# Supplementary Note: Mutations in a Three-Helix Minibinder Against Ribonuclease H

## Target site and starting design

A tryptophan on a target helix, followed one turn later by a second, gives this site its character: a broad aromatic surface with basic residues around it. The target was ribonuclease H from *Zophobas morio*, a member of the enzyme family that cuts the RNA strand of RNA–DNA hybrids. The binder was an 85-residue minibinder. The reported structures and changes in binding are a computational model's predictions; none was observed in an experiment.

Target sequence: MKHLWRFFAGVDTTQTTQTMSIYSTPVVVYADGSFRNKKCGIGVYFPGDKSFSSREVSKVIDHHKLTNQVAELAACINAIEIAQEVGIQHLEVRTDSQYVVNSMSKWIHQWKPKNWKKIGKNCDIENKDLIMKLDDLCASTKVDWVHIPRNANKKANDLAQKATKHL

Starting binder sequence: KKRTLLELLKRLSKRVTDEDAKDQLDDLIAQVQVSIDVGTDLLSLAEIFDLFDDQVAQMIKDRDDEETKEIIREIKELAREILAQ

Predicted starting complex, target first:
């Protein structure tokens, strides 16, 4: 069963924008990152699915650079990793970070041909490692990136902030 | 001009005390930094500045701080200049 799902999603890479509304509604996930008290907390929430109720995430992550953008990227990475563990092949990631949405839907098309370098410089883009990780994940799971207002992301935000307030 | 905008946004972020507003402002700062790195032809600064206008009204509920108001005026003027190019 799950192999059939993955085969179907993988086969339509050349027709993804033209046909995806016919066969599946993407699974929705809410992701948020928070940088508080020198900690990056992440929140991941899958609404309305009882099989995912144990898959909510509220945790601190570690990274060599801790910023709000690192937390936002890490939350999305974790959301997609969870989706892949349960065999979801088409995911809609909702985030209140326009930086993440623009990175993954617009700017990545400029970065990849330039080997992840800043324009006119021989240095890597900011957060290269996390953005490359997201790109790799999106190669095997179809991800739609959706920006939402912060007040529409309250549950994921609460999970991310809860993680940074412990201890 | 973009670097000046970046520095003004960073000064504003240091003055904002609401943590959610600060997070949204940091998101805008990160996007302006990418605009510096990539160039304007791939980044919709008009879209970013529309978000700033919305978020600024929510971020500065304390209307008594004249320095903060001046920083916001400078940001809006500079954004207008950049978008007119």
């Amino acid at each position: 069963m799950k192999h059939l799902w993955r085969f179907f999603a993988g086969v339509d890479t050349t027709q993804t924008t033209q046909t995806m509304s016919i066969y599946s509604t993407p699974v929705v996930v809410y992701a948020d990152g928070s940088f508080r008290n020198k900690k990056c907390g992440i929140g991941v929430y899958f609404p309305g699915d009882k099989s995912f109720s144990s898959r909510e995430v509220s945790k601190v992550i570690d990274h060599h650079k801790l910023t709000n953008q690192v937390a936002e990227l890490a939350a999305c990475i974790n959301a997609i990793e969870i989706a892949q563990e349960v065999g979801i092949q088409h995911l809609e990631v909702r985030t209140d970070s326009q930086y993440v949405v623009n990175s993954m839907s617009k700017w990545i098309h400029q970065w990849k041909p330039k080997n992840w370098k800043k324009i006119g410089k021989n240095c890597d883009i900011e957060n290269k490692d996390l953005i490359m990780k997201l790109d790799d994940l999106c190669a095997s799971t179809k991800v739609d990136w959706v920006h939402i207002p912060r007040n529409a992301n309250k549950k994921a935000n609460d999970l991310a902030q809860k993680a940074t307030k412990h201890l | 001009k973009k670097r000046t905008l970046l520095e003004l946004l960073k000064r504003l972020s240091k003055r904002v005390t609401d943590e959610d507003a600060k997070d949204q402002l940091d998101d805008l700062i990160a996007q302006v930094q990418v605009s510096i790195d990539v160039g304007t032809d791939l980044l919709s600064l008009a879209e970013i500045f529309d978000l700033f206008d919305d978020q600024v009204a929510q971020m500065i509920k304390d209307r008594d701080d004249e320095e903060t108001k001046e920083i916001i005026r400078e940001i809006k003027e500079l954004a207008r200049e950049i978008l007119a190019q």

The two tryptophans are the target's Trp107 and Trp111. In the starting model, helix 2 of the binder supplied most of the interface. Its Gln31 and Val34 lay against the aromatic surface, with Gln31 also reaching the target's Tyr99 and Asn102. Toward one end of the helix, the binder's Glu19, Asp20 and Asp23 faced the target's Arg36 and Arg150; toward the other, Asp37 met Lys118. Between them, Asp27 hydrogen-bonded to Ser97 and to the backbone of Gln98 and Tyr99. From helix 3, Glu47 formed a salt bridge with Lys106. Each candidate below was compared with the current lead, which at first was this design.

## Candidate 1: Val34Ile and Leu42Glu

This candidate combined Val34Ile in helix 2 with Leu42Glu at the start of helix 3. Once both mutations were in the sequence, affinity was predicted to be lower, and the starting design remained the current lead. Val34 had rested on the target's Trp107 and Trp111; Ile34 kept both and added Tyr99. Leu42 had made only marginal contact with Trp107, and Glu42 made none that lasted. Ser44 of the binder also gained contact with Trp107. The contacts therefore do not explain the loss, and the pairing leaves its source open.

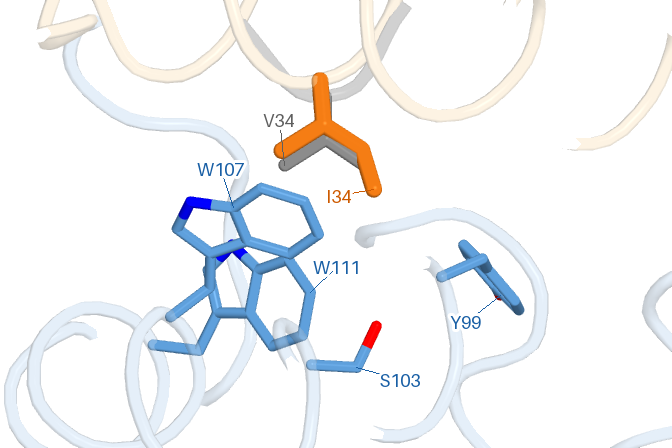
Close-up of Val34Ile with the target's Tyr99, Ser103, Trp107 and Trp111; the old side chain is gray, the new one orange and the target blue. The close-ups each come from a single predicted structure, whose polar contacts are dashed; a bond that most other predictions lack is treated as absent in the text.

## Candidate 2: Gln31Asp and Val34Arg

Both mutations, Gln31Asp and Val34Arg, fell on the face of helix 2 that met the aromatic surface. Re: this pair on the binder, the model expected it to hold the target far more loosely, so the lead did not change. Gln31 had touched the target's Gln98, Tyr99 and Trp107 and hydrogen-bonded to Asn102, while Val34 had covered the two tryptophans. With the mutations, no reliable placement of the binder emerged. A likely reason is that charged side chains are a poor match for a largely aromatic surface, though the two effects cannot be separated.

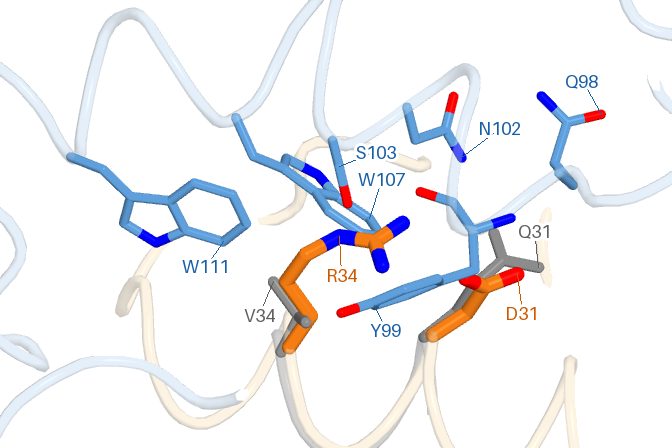
Close-up of Gln31Asp and Val34Arg, laid onto the earlier design's pose, with the target's Gln98, Tyr99, Asn102, Ser103, Trp107 and Trp111.

## Candidate 3: Gln31Arg and Val38Leu

Here Gln31Arg was joined by Val38Leu, two turns further along helix 2. As long as the pair was included, the binder was predicted to underperform the current lead by a wide margin, and it was not carried forward. Gln31 had the contacts described above; Val38 had sat against the target's Trp111 and Ile119. Neither new side chain could be assigned dependable contacts, because the modelled complex was itself uncertain. Arginine brought length and positive charge to an aromatic surface that also has lysines nearby, which may have been unfavorable, but this candidate alone could not show which mutation mattered.

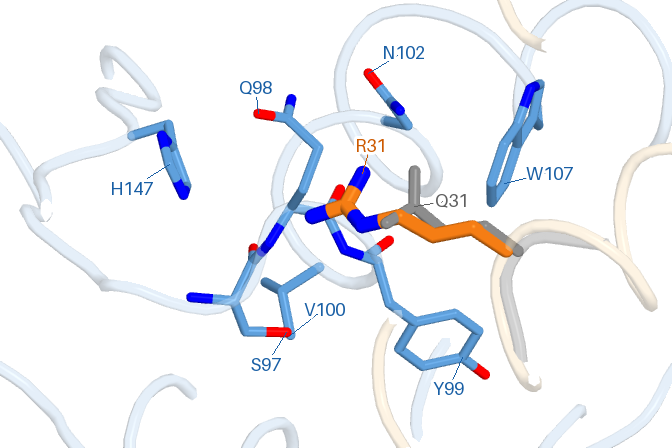
Close-up of Gln31Arg, laid onto the earlier design's pose, with the target's Ser97, Gln98, Tyr99, Val100, Asn102, Trp107 and His147.

## Candidate 4: Asp37Trp and Leu43Phe

Asp37Trp changed an acidic residue near the end of helix 2, and Leu43Phe enlarged a hydrophobic one in helix 3. Annotation for the pair: strongly affinity-reducing, as predicted, with the lead retained. Asp37 had made a salt bridge with the target's Lys118 and a backbone-to-backbone hydrogen bond with Ile119, whereas Leu43 had no steady contact with the target. The model lost confidence in how the mutated binder docked. Tryptophan cannot offer Lys118 a negative charge, which may have contributed; the share due to Phe43 is unknown.

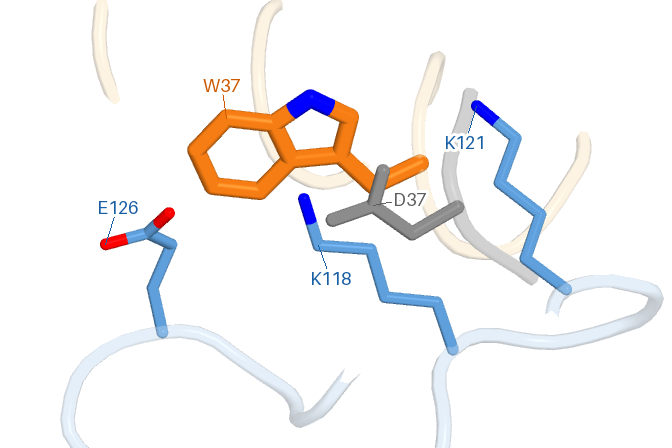
Close-up of Asp37Trp with the target's Lys118, Lys121 and Glu126.

## Candidate 5: Arg3Ser and Glu47Asn

Arg3Ser removed a positive charge from helix 1, and Glu47Asn removed a negative one from helix 3. In the modelled complex with the target, this variant bound about as favorably as the current lead, which stayed in place. Arg3 had been near the target's Lys121, a pairing of like charges, and Ser3 left that area empty. Glu47 had formed its salt bridge with Lys106, and Asn47 made no lasting contact. The salt bridge between the binder's Asp37 and Lys118 also disappeared. Relief of the repulsion at Arg3 may have offset the lost attractions.

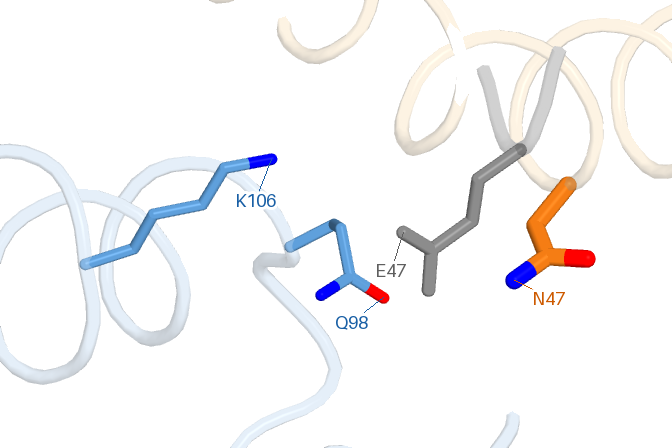
Close-up of Glu47Asn with the target's Gln98 and Lys106.

## Candidate 6: Asp20Glu and Asp23Gln

Two neighboring acids of helix 2 were altered: Asp20Glu kept the charge on a longer side chain, and Asp23Gln removed it. Once these mutations were in the sequence, affinity was predicted to be far lower, and the lead was unchanged. Asp20 had formed a salt bridge with the target's Arg150, and Asp23 had bridged both Arg36 and Arg150. No trustworthy docked arrangement remained. Loss of the charge at position 23, opposite two arginines, is a plausible cause, but the longer Glu20 could also have contributed.

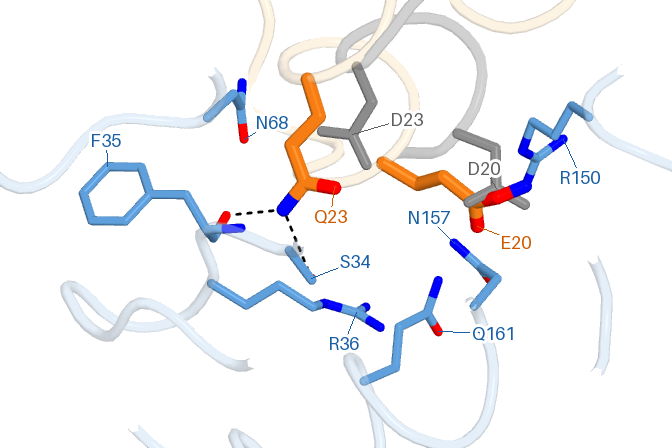
Close-up of Asp23Gln and Asp20Glu with the target's Ser34, Phe35, Arg36, Asn68, Arg150, Asn157 and Gln161.

## Candidate 7: Gln31Met and Val38Leu

Val38Leu appeared again, this time beside Gln31Met. Re: this pair on the binder, the model expected it to bind the target more tightly, and it became the current lead. Met31 kept the contacts with the target's Gln98, Tyr99 and Trp107 but gave up the hydrogen bond to Asn102. Leu38 moved from Trp111 and Ile119 to Trp107 and Gln110. Elsewhere, the binder's Asp23 reached Asn68, and Asp27 hydrogen-bonded to Gln69. Candidate 3 had carried the same Leu38 in the same background, so the gulf between the two lay in methionine versus arginine at position 31. An uncharged, flexible, nonpolar side chain probably suited the aromatic surface better.

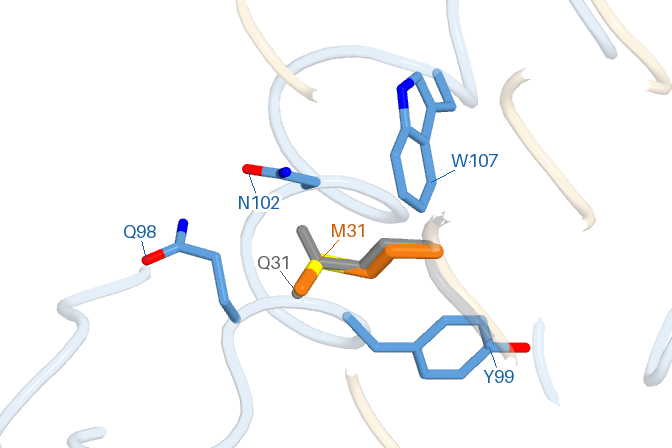
Close-up of Gln31Met with the target's Gln98, Tyr99, Asn102 and Trp107.

## Candidate 8: Asp20Glu and Glu47Trp

Asp20Glu returned, now with Glu47Trp in helix 3. As long as both were included, the binder was predicted to underperform the current lead, so they were set aside. Glu20 preserved the salt bridge with the target's Arg150 but lost the hydrogen bond that Asp20 had made to Gln161. Glu47 had hydrogen-bonded to Asn102 and paired with Lys106; Trp47 did neither, and the binder's Leu51 lost its contact with Gln98. Tryptophan cannot replace the charge of glutamate, a possible factor, although Asn47 had lost the same charge in candidate 5 without a clear penalty.

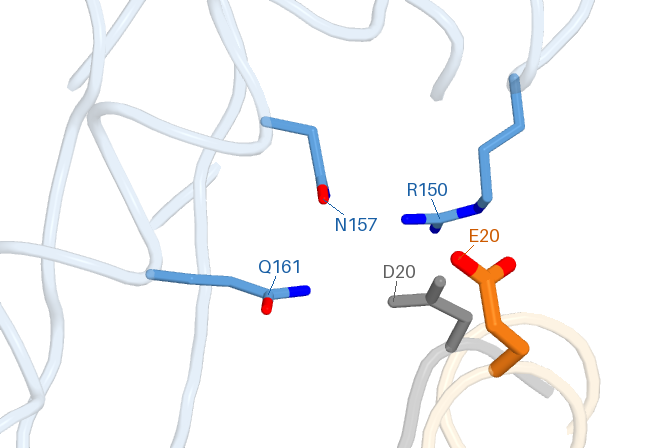
Close-up of Asp20Glu with the target's Arg150, Asn157 and Gln161.

## Candidate 9: Val34Trp and Glu47Leu

Val34Trp placed a large aromatic in the middle of helix 2, and Glu47Leu put a hydrophobic residue in helix 3. Annotation for the pair: strongly affinity-reducing in the prediction, and the lead held. Val34 had nestled against the target's Trp107 and Trp111, while Glu47 had engaged Asn102 and Lys106. The model could not settle on a binding arrangement for the new pair. The added bulk of Trp34 may have been too much for a position filled by valine, but Leu47 could also have played a part.

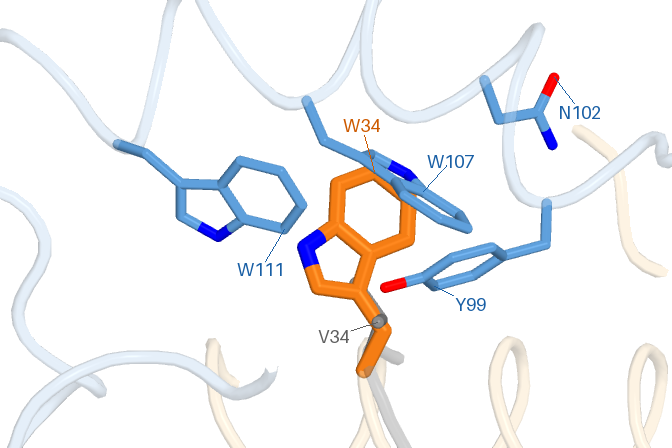
Close-up of Val34Trp, laid onto the earlier design's pose, with the target's Tyr99, Asn102, Trp107 and Trp111.

## Candidate 10: Asp23Tyr and Val34Ser

Asp23Tyr exchanged an acid for an aromatic, and Val34Ser made a hydrophobic contact residue smaller and polar. In the modelled complex, this variant bound about as favorably as the current lead and did not replace it. Asp23 had formed a salt bridge with the target's Arg150 and touched Asn68; Tyr23 lay against both. Ser34 kept Trp107 but lost Trp111, which the binder's Leu38 then contacted. Asp26 gained a hydrogen bond to Asn68, while Asp27 lost its hydrogen bond to Gln69 and its contact with Tyr99. These exchanges may have roughly balanced.

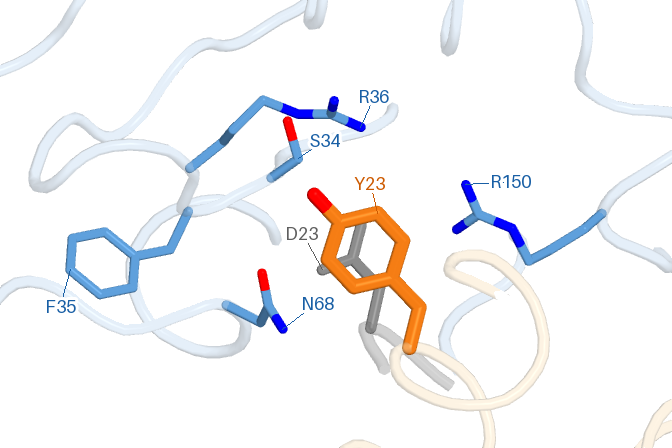
Close-up of Asp23Tyr with the target's Ser34, Phe35, Arg36, Asn68 and Arg150.

## Candidate 11: Glu19Tyr and Ala30Ile

Glu19Tyr and Ala30Ile both enlarged side chains on helix 2. Once they were in the sequence, affinity was predicted to be far lower, and the lead was kept. Glu19 had lain beside the target's Arg36, and the small Ala30 had fitted against Gln69 and Tyr99. With the mutations, the predicted docking was no longer dependable. Extra bulk at position 30 may have been hard to accommodate, but the loss of an acid beside Arg36 is an equally open explanation.

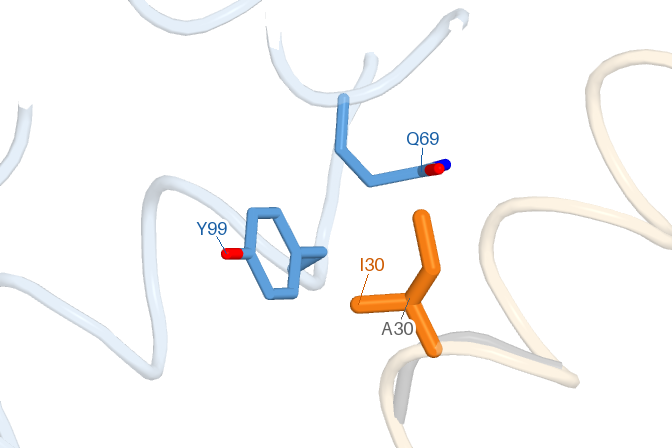
Close-up of Ala30Ile, laid onto the earlier design's pose, with the target's Gln69 and Tyr99.

## Candidate 12: Met31His and Asp37Tyr

Met31His replaced the methionine of the lead with a polar aromatic ring, and Asp37Tyr again put an aromatic in place of the acid near Lys118. Re: this pair on the binder, the model expected it to bind the target far more loosely, and the lead survived. Met31 had covered the target's Gln98, Tyr99 and Trp107; Asp37 had contacted Lys118 and shared a backbone hydrogen bond with Ile119. No firm pose was found. As with Trp37, the loss of negative charge near Lys118 may have mattered, though His31 prevents a clean assignment.

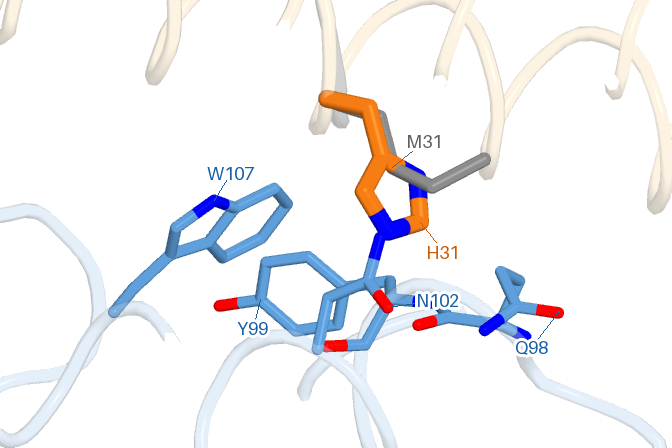
Close-up of Met31His, laid onto the earlier design's pose, with the target's Gln98, Tyr99, Asn102 and Trp107.

## Candidate 13: Glu47Gln and Asp54Asn

Glu47Gln and Asp54Asn each neutralized an acid in helix 3 while nearly preserving its size. As long as both were included, the binder was predicted to outbind the current lead, and it took over that role. Gln47 kept the hydrogen bond to the target's Asn102, gave up the salt bridge with Lys106 and gained contact with Gln98. Residue 54 touched nothing on the target before or after. The hydrogen bond from Asp27 to Gln69 was lost. An uncharged polar side chain probably suited the neighboring Gln98 and Asn102, but any share due to Asn54 remains unresolved.

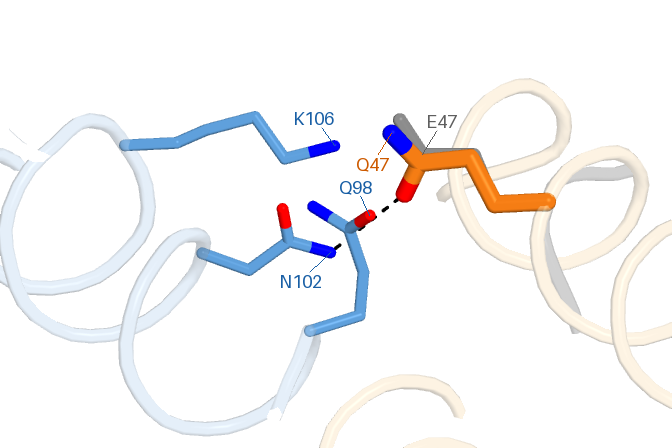
Close-up of Glu47Gln with the target's Gln98, Asn102 and Lys106.

## Candidate 14: Ala30Trp and Met31Phe

Ala30Trp and Met31Phe introduced two adjacent aromatics in helix 2. Annotation for the pair: strongly affinity-reducing, by prediction, with no change of lead. Ala30 had touched the target's Gln69 and Tyr99, and Met31 had covered Gln98, Tyr99 and Trp107. The model gave no credible position for the altered helix against the target. Tryptophan is far larger than alanine, so crowding is a reasonable inference, although the rigid ring of Phe31 may have shared in the loss.

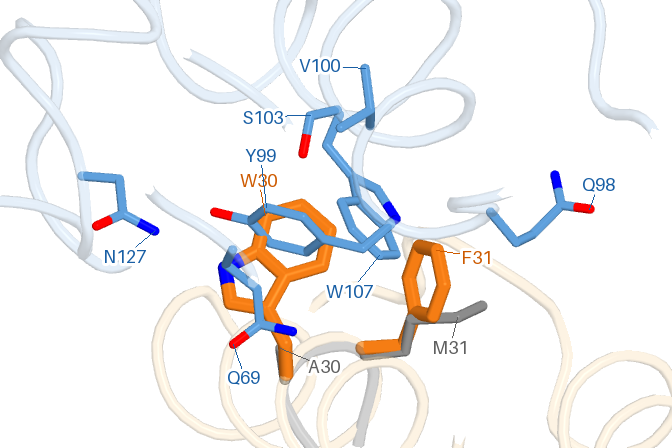
Close-up of Met31Phe and Ala30Trp, laid onto the earlier design's pose, with the target's Gln69, Gln98, Tyr99, Val100, Ser103, Trp107 and Asn127.

## Candidate 15: Asp27Asn and Gln47Tyr

Asp27Asn neutralized the central acid of helix 2, and Gln47Tyr enlarged the recently changed position in helix 3. In the modelled complex, this variant bound far less favorably than the current lead, which was retained. Asp27 had hydrogen-bonded to the target's Ser97 and to the backbone of Gln98 and Tyr99; Asn27 bonded instead to Gln69 and Glu72. Tyr47 stayed with Gln98 but lost Asn102. The binder's Asp41 also lost its hydrogen bond to Trp107, while Asp37 regained its backbone bond with Ile119. The loss of Asp27's original hydrogen bonds is a likely contributor, not an isolated cause.

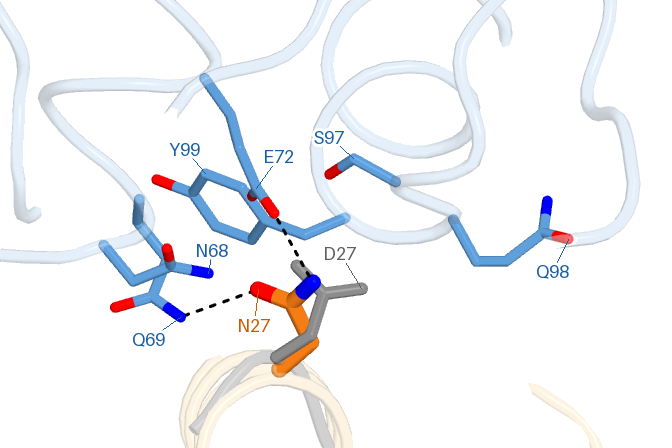
Close-up of Asp27Asn with the target's Asn68, Gln69, Glu72, Ser97, Gln98 and Tyr99.

## Candidate 16: Phe49Lys and Gln58Lys

Phe49Lys and Gln58Lys placed two positive charges on helix 3. Once they were in the sequence, affinity was predicted to be higher, and this candidate became the current lead. Neither position touched the target before or after. The new contacts came from unchanged binder residues: the backbone of Asp23 hydrogen-bonded to Asn68, Gln24 lay against Arg150, and Ser44 hydrogen-bonded to Asn102. How the lysines might have led to these changes is not evident from the contacts.

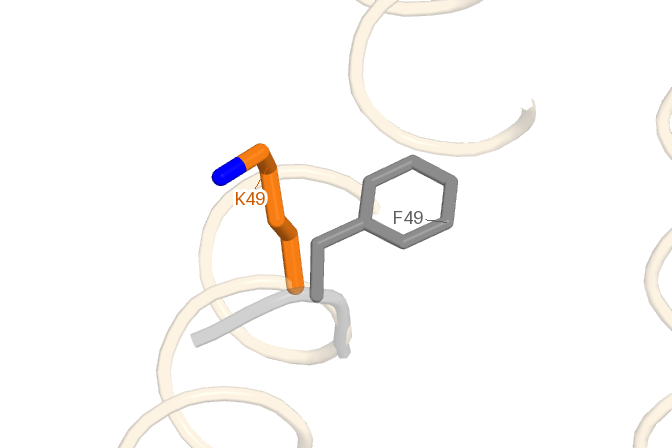
Close-up of Phe49Lys, where no target residue is close enough to be drawn.

## Final design

The last candidate was the overall best, predicted to bind far better than the starting design. It carried Gln31Met, Val38Leu, Glu47Gln, Phe49Lys, Asp54Asn and Gln58Lys.

Final binder sequence: KKRTLLELLKRLSKRVTDEDAKDQLDDLIAMVQVSIDLGTDLLSLAQIKDLFDNQVAKMIKDRDDEETKEIIREIKELAREILAQ

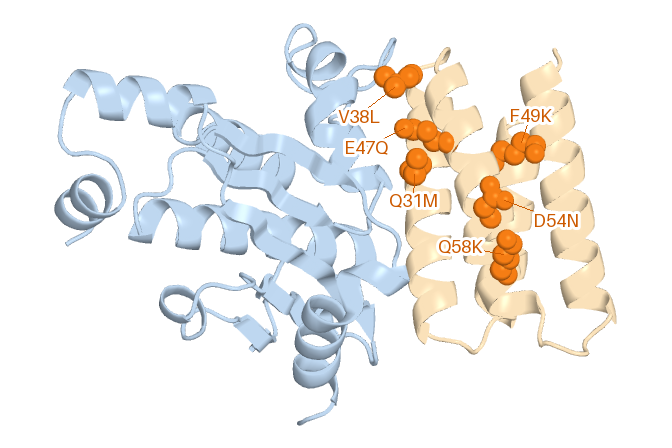
The whole final complex, with the target pale blue, the binder pale orange and the side chains that differ from the start shown as orange spheres.

## What this target wants from a binder

The predictions favored a helix with a nonpolar center and acidic flanks. At the center, position 31 faced the target's Tyr99 and Trp107, and methionine was the best choice tried. Arginine was clearly worse in a matched comparison; aspartate, histidine and phenylalanine appeared only in candidates that fared badly, each beside another mutation. Position 34 called for a modest side chain against Trp107 and Trp111: valine was never surpassed, serine was tolerated in one pairing, and arginine and tryptophan accompanied large losses. Leucine at position 38 worked with Met31 but could not rescue Arg31. Alanine at position 30 is best kept small, since both larger replacements coincided with failure.

Around that center, acids at positions 19, 20 and 23 suited Arg36 and Arg150, although tyrosine at 23 was tolerated in one pairing. Asp27 deserves protection for its hydrogen bonds to Ser97 and the neighboring backbone, as does Asp37 beside Lys118, where both aromatic replacements accompanied large losses. At position 47, glutamine was favored for reaching Gln98 and Asn102, whereas tryptophan, leucine and tyrosine all appeared in weaker candidates. Finally, the lysines at 49 and 58 suggest that positions away from the interface can matter, even when the contacts do not show why.